# Substitutions in a minibinder against the ferric uptake regulation protein

Target, the ferric uptake regulation protein of Pseudomonadota: MPEERSELRKAGLKVTHPRLQILKLLEETPQKHMTADEIYRSLMSGGEEIGLATVYRVLNQFESAGLVRKHLFTDAGGTSTQACYELDEGGHHDHMVCEDTGKVIEFYDEQIEKRQEEIAREHGYEIVNHSLVMYVRPIKKA

Starting binder, 66 residues: DDDDDDDDDLEDLRDLQRDFKDFTQMYNEMRRSGDSNIAMFRRALREIRRELEDFLEKLRRRRRDD

Modelled complex:
């Protein structure tokens, strides 16, 4: 936890138990993107008594401080949208979501980024911010 | 010093009010985006309101004891 304490202080946040536990969870999880509900349930199963409002409060504080990124992804059934959170490790990434499994894959492609800028300029605009999400399926082996 | 206690209480109240404002904004964003977690978020919003009410009752008790 010494490194988590240092990260909180660098972000201008007081060290609190809920902040430490949520930051630790996000750092240790093999699941890189988690919903607030998944974070809450994981903390409960680990024996933490951290309320749902506290989870959302901390995630909002982390997002404002630049510690996490919030993304809107469609679930595996394609029927609903959920906010997912990941550690902000710097750099811009786009996302693919597997429709079959819900697995999230990060990628970056400079040619895609340049083409998006070209399209915006062709319509008389500059990109201020963007998010590209592709919904994909595994390629079936022939 | 009594002034130090009052400053701590005011800071705590401002923090809770900011939390409530932030949660209200998040709720409105979830409504606009059709977020499937909106029902669960309403539970969190009720928790924040309860926290604020509990803090105000704490302040009322401290005022009566002064």
């Amino acid at each position: 936890m010494p490194e988590e304490r240092s990260e909180l202080r660098k972000a201008g946040l007081k060290v609190t138990h809920p902040r430490l536990q949520i930051l630790k969870l996000l750092e240790e999880t093999p699941q890189k993107h988690m919903t607030a509900d998944e974070i809450y349930r994981s903390l409960m199963s680990g024996g933490e008594e951290i309320g749902l409002a506290t989870v959302y409060r901390v995630l909002n504080q982390f997002e404002s401080a630049g510690l996490v990124r919030k993304h809107l992804f469609t679930d595996a059934g394609g029927t609903s949208t959920q906010a997912c959170y990941e550690l902000d490790e710097g750099g811009h990434h786009d996302h693919m979501v597997c429709e079959d499994t819900g697995k999230v894959i990060e990628f970056y492609d400079e040619q895609i980024e340049k083409r998006q800028e070209e399209i915006a300029r062709e319509h008389g605009y500059e990109i201020v911010n963007h998010s590209l999400v592709m919904y994909v399926r595994p390629i079936k082996k022939a | 010093d009594d002034d130090d206690d009052d400053d701590d209480d005011l800071e705590d109240l401002r923090d809770l009010q900011r939390d409530f404002k932030d949660f209200t904004q998040m709720y409105n964003e979830m409504r606009r985006s059709g977020d499937s977690n909106i029902a669960m978020f309403r539970r969190a919003l009720r928790e924040i309101r309860r926290e604020l009410e509990d803090f105000l009752e704490k302040l009322r008790r401290r005022r009566r004891d002064d």

The target site has a helical patch, where L52, A53 and Y56 offer nonpolar surface beside positively charged R57, and a strand region that includes K70, L72, T81, Q82 and A83. The binder meets it with two helices and their connecting loop.

All structures and shifts in binding described here come from calculation, and no experiment has checked them. Each step is compared with the parent sequence, the best design up to that point.

## Step 1: F23M

Problem: F23, in the binder's first helix, rests against target A53, Y56 and R57. What does methionine do here?

Solution: Predicted binding is weaker, and the parent sequence stays. The variant cannot be placed reliably on the target. A flexible chain probably covers this patch less well than a broad ring.

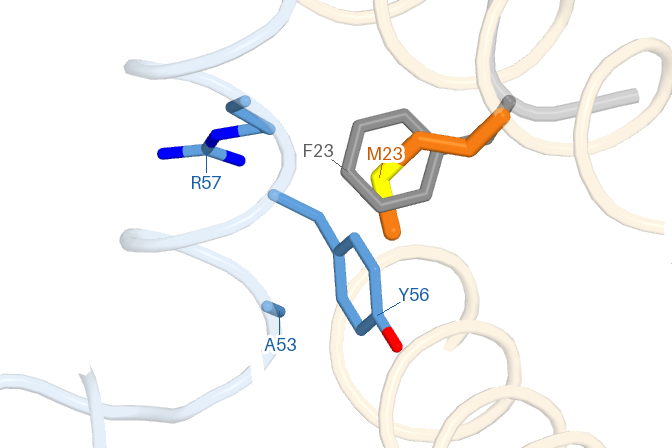
F23M beside target A53, Y56 and R57, with the old side chain gray, the new one orange and target residues blue. Here and below, any dashes link polar atoms that lie close in one sampled model; the text counts only contacts that most of the models share.

## Step 2: F23M and R50Q

Problem: What if F23M is joined by glutamine at binder R50, a second-helix position with no lasting target contact?

Solution: The pair is disfavored by the calculation and dropped. No dependable pose emerges, and removing the charge apparently does not make up for losing the ring.

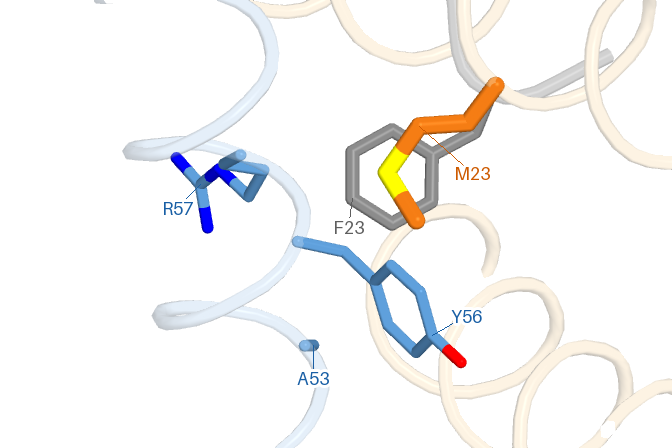
F23M with target A53, Y56 and R57.

## Step 3: D19Y and A44V

Problem: In the binder, first-helix D19 forms a salt bridge with target R57, and second-helix A44 sits against target L52, A53 and Y56. How do larger side chains fare?

Solution: Predicted affinity is far lower, the pose is uncertain, and neither is kept. Tyrosine gives up a charge pair and branched valine may crowd the patch; either could be responsible.

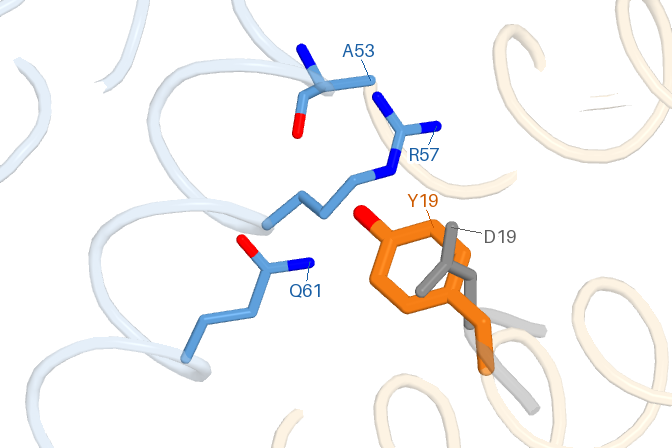
D19Y overlaid on the parent pose, with target A53, R57 and Q61.

## Step 4: E29A and E47R

Problem: Binder E29, in the first helix, grazes target K70. Binder E47, in the second, hydrogen-bonds to the backbone of target L52 and A53. What follows from replacing both acids?

Solution: The predicted effect is strongly negative, so both glutamates stay. The variant's contacts are unresolved, but arginine probably cannot replace glutamate as an acceptor for backbone NH groups. Losing E29 may also contribute.

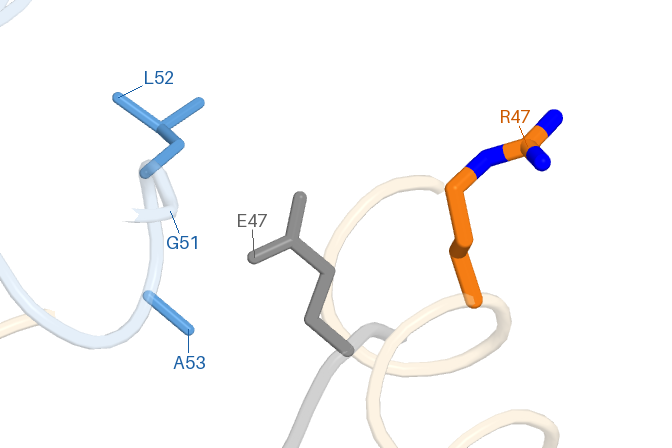
E47R overlaid on the parent pose, with target G51, L52 and A53.

## Step 5: F41L and E51K

Problem: On the binder's second helix, F41 leans against target Y56 and E51 pairs with target R57. How do leucine and lysine compare?

Solution: The variant is predicted to bind far more weakly and is discarded. Its placement is unclear. Lysine may be repelled by target R57, and leucine may fit the tyrosine ring less well.

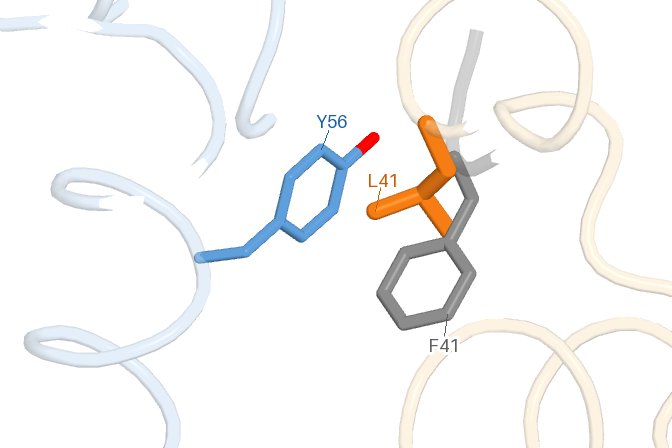
F41L beside target Y56.

## Step 6: D35E

Problem: D35, in the binder's loop, hydrogen-bonds to the backbone of target A83. Does one extra methylene matter?

Solution: Predicted affinity is lower, so aspartate stays. No trustworthy pose is found. Since the charge is unchanged, the backbone bond probably calls for the shorter reach.

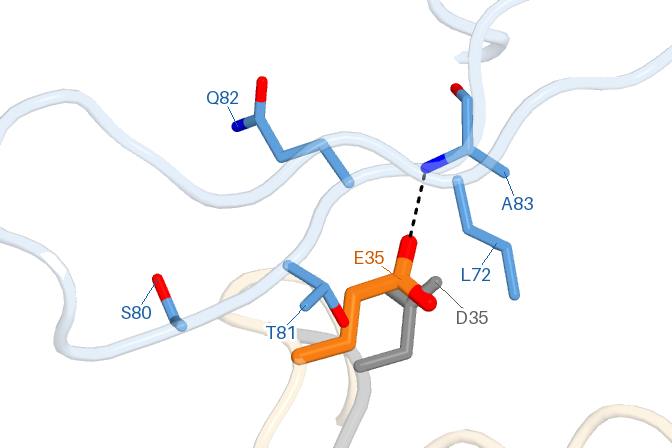
D35E with target L72, S80, T81, Q82 and A83.

## Step 7: S33T and M40I

Problem: Binder S33, ending the first helix, brushes target T81, while second-helix M40 lies against target D37 and L52. What do two beta-branched residues do?

Solution: Predicted binding is stronger, and both enter the parent sequence. T33 rests against target T81 and makes a backbone hydrogen bond with it, while I40 keeps methionine's partners. The closer strand contact may explain the gain, though neither substitution is tested alone.

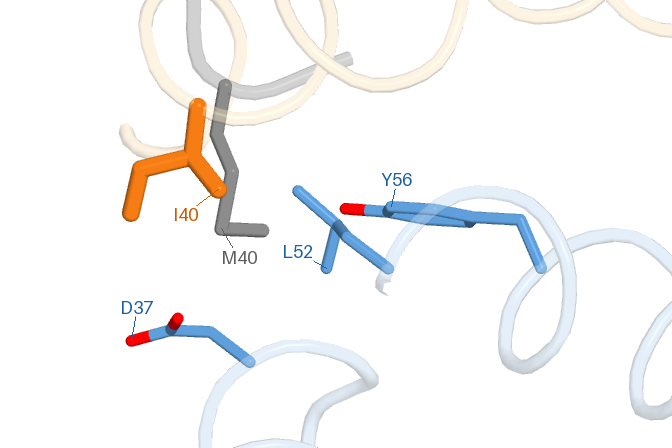
M40I with target D37, L52 and Y56.

## Step 8: E47Y

Problem: Binder E47 now touches target A53 and hydrogen-bonds to its backbone. How does tyrosine fare here?

Solution: It is strongly disfavored by the calculation and left behind, with no reliable pose. As with arginine, a bulky side chain lacking a carboxylate seems ill suited to the backbone at the start of this target helix.

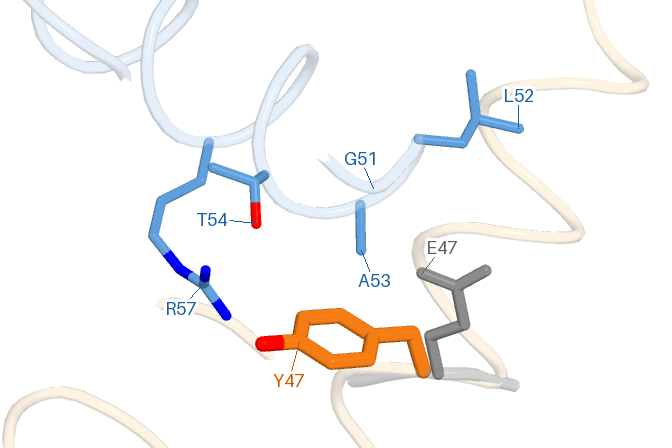
E47Y overlaid on the parent pose, with target G51, L52, A53, T54 and R57.

## Step 9: G34N and F41M

Problem: Binder loop residue G34 skims target S80 and T81, and binder F41 meets target Y56. What happens when both change?

Solution: Predicted binding is much weaker, and the parent sequence stands. The new contacts are unknown. The loop may need backbone angles that come easily to glycine, although this pair cannot separate that from losing the ring.

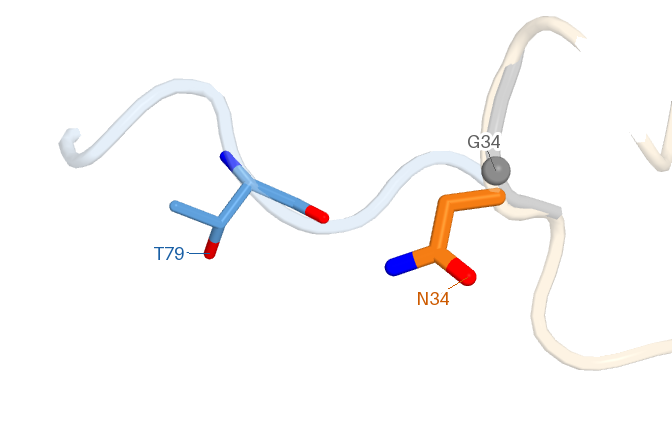
G34N overlaid on the parent pose, with target T79.

## Step 10: S36T and I48T

Problem: Binder loop residue S36 shares a backbone-to-backbone hydrogen bond with target T81, and second-helix I48 touches target A53. What does threonine do at both positions?

Solution: Predicted affinity is much lower, and neither is retained. The binder has no settled placement. Branching at 36 could distort the loop, while a smaller, polar residue at 48 could loosen nonpolar packing.

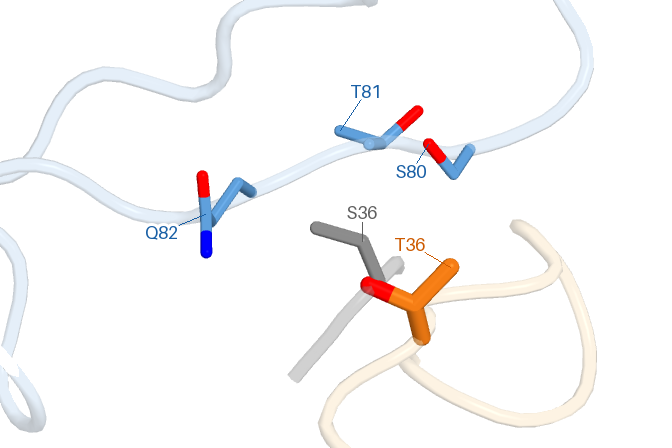
S36T with target S80, T81 and Q82.

## Step 11: L16F

Problem: L16, in the binder's first helix, has no persistent contact with the target. Does phenylalanine make a difference?

Solution: The predicted effect is positive, and F16 is carried forward. It makes no regular target contact either, so the contacts do not explain the gain.

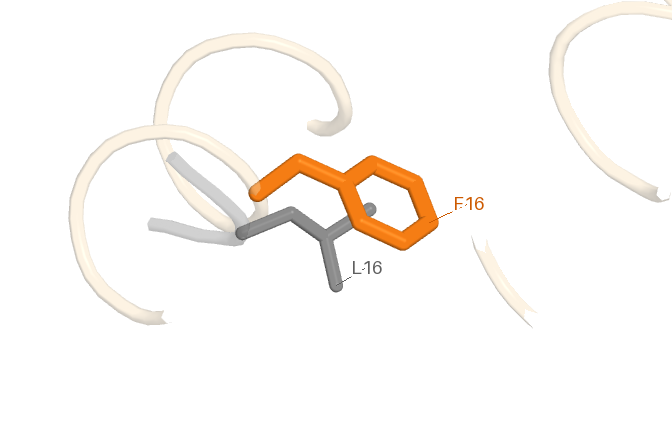
L16F, with no target residue near enough to draw.

## Step 12: N37D and I40L

Problem: Binder loop residue N37 hydrogen-bonds to target Q82, and binder I40 touches target D37 and L52. How do aspartate and leucine compare?

Solution: The variant is predicted to bind more tightly and becomes the parent sequence. Binder D37 keeps the hydrogen bond and also nestles against target Q82. L40 retains the same partners, and binder E47 gains contact with target G51. A snugger fit is plausible, but neither substitution can be credited alone.

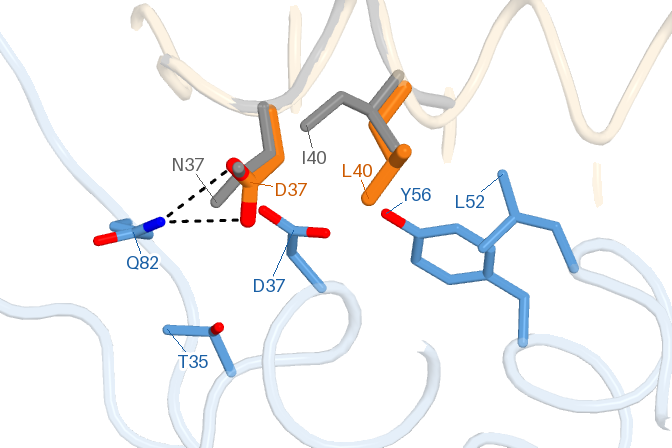
N37D and I40L with target T35, D37, L52, Y56 and Q82.

## Step 13: D4E

Problem: Binder D4, early in the first helix, has no consistent target partner. What does a longer acid do?

Solution: Predicted affinity is about the same, and D4 stays. Glutamate also finds no partner, so keeping the charge here probably leaves the interface undisturbed.

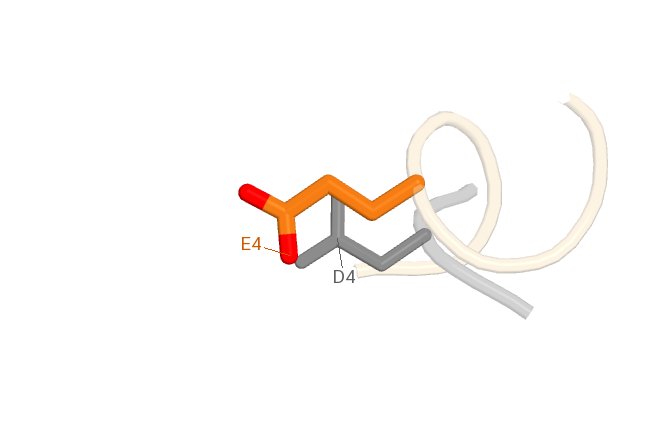
D4E, with no target residue near enough to draw.

## Step 14: F41M and E51D

Problem: Binder F41 contacts target Y56, and binder E51 forms a salt bridge with target R57. What comes of methionine and a shorter acid?

Solution: Predicted binding is essentially unchanged, and the parent sequence is kept. M41 still meets target Y56, while D51 loses the bridge. That bridge therefore seems dispensable here, pointing to charge reversal or leucine in step 5. G34N also becomes the likelier cause in step 9, though the parent sequence has since changed.

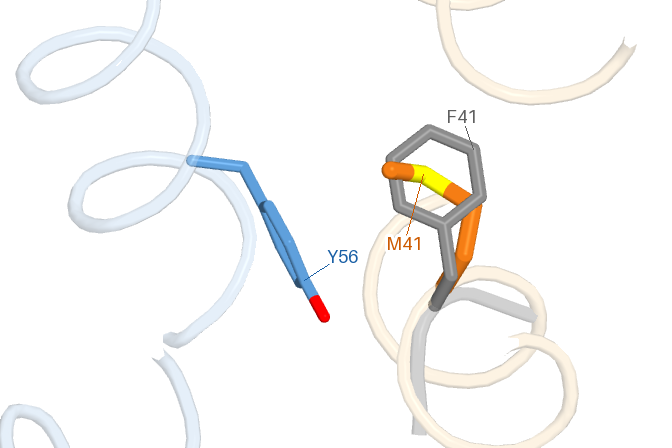
F41M beside target Y56.

## Step 15: F23M and S36L

Problem: Binder F23 covers target A53, Y56 and R57, while the backbone of binder S36 bonds to that of target T81. What is the effect of replacing both?

Solution: The pair is heavily disfavored by the calculation and set aside. Its pose is undetermined. F23M is already unfavorable alone in step 1, and bulky leucine may add strain in the loop.

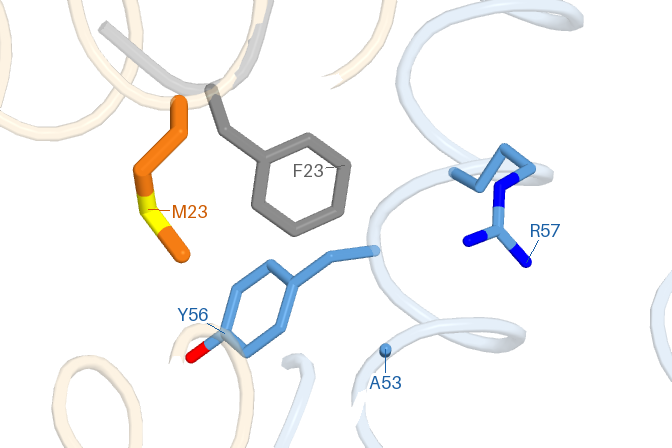
F23M overlaid on the parent pose, with target A53, Y56 and R57.

## Step 16: D19F and E29L

Problem: Binder D19 and E29 now form salt bridges with target R57 and K70, respectively. How do nonpolar replacements fare?

Solution: Predicted binding is far weaker, and both acids remain. No convincing pose emerges. Lost charge pairing is a likely cause, consistent with steps 3 and 4, although neither position is ever changed alone.

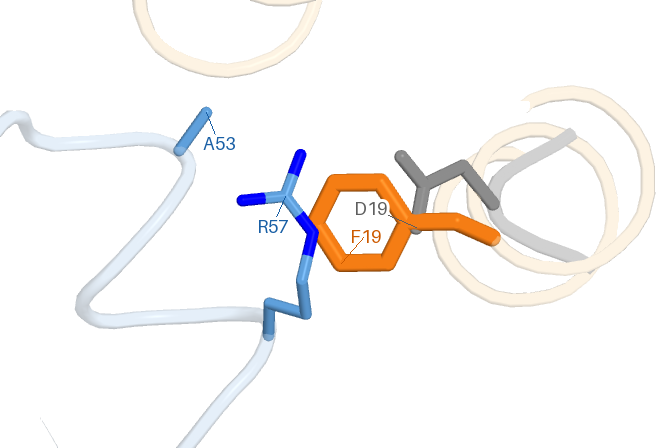
D19F overlaid on the parent pose, with target A53 and R57.

## The resulting design: L16F, S33T, N37D and M40L

The best design comes from step 12, and its predicted affinity is far higher than that of the starting binder. Its interface is modelled with confidence, and binder T33 now lies against target L72.

Final sequence: DDDDDDDDDLEDLRDFQRDFKDFTQMYNEMRRTGDSDIALFRRALREIRRELEDFLEKLRRRRRDD

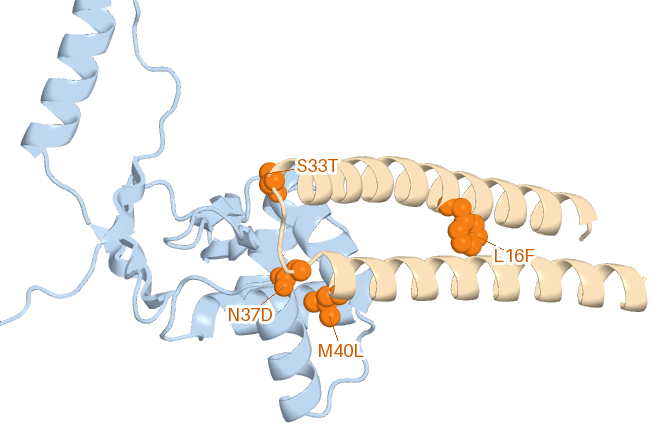
The final complex, with the target pale blue, the binder pale orange and side chains that differ from the start as orange spheres.

## What this target wants from a binder

Over target L52, A53 and Y56, the predictions favor a nonpolar binder face: phenylalanine at 23, leucine at 40, small alanine at 44 and isoleucine at 48, with phenylalanine or apparently methionine at 41. Around it they favor acids, with binder E47 at the backbone of target L52 and A53, D19 opposite target R57, and E29 opposite target K70. Either acid seems acceptable at binder position 51.

Along the target's strands, the favored binder has T33 followed by a loop of G34, D35, S36 and D37, which hydrogen-bonds to target T81, Q82 and A83. Binder F16 is also favored, for reasons the contacts do not reveal.

The predictions argue most directly against methionine at 23, glutamate at 35 and tyrosine at 47, each tested alone. Paired substitutions also suggest avoiding larger residues at 34, 36 and 44, a polar residue at 48, positive charge at 47 or 51, and loss of the acids at 19 and 29.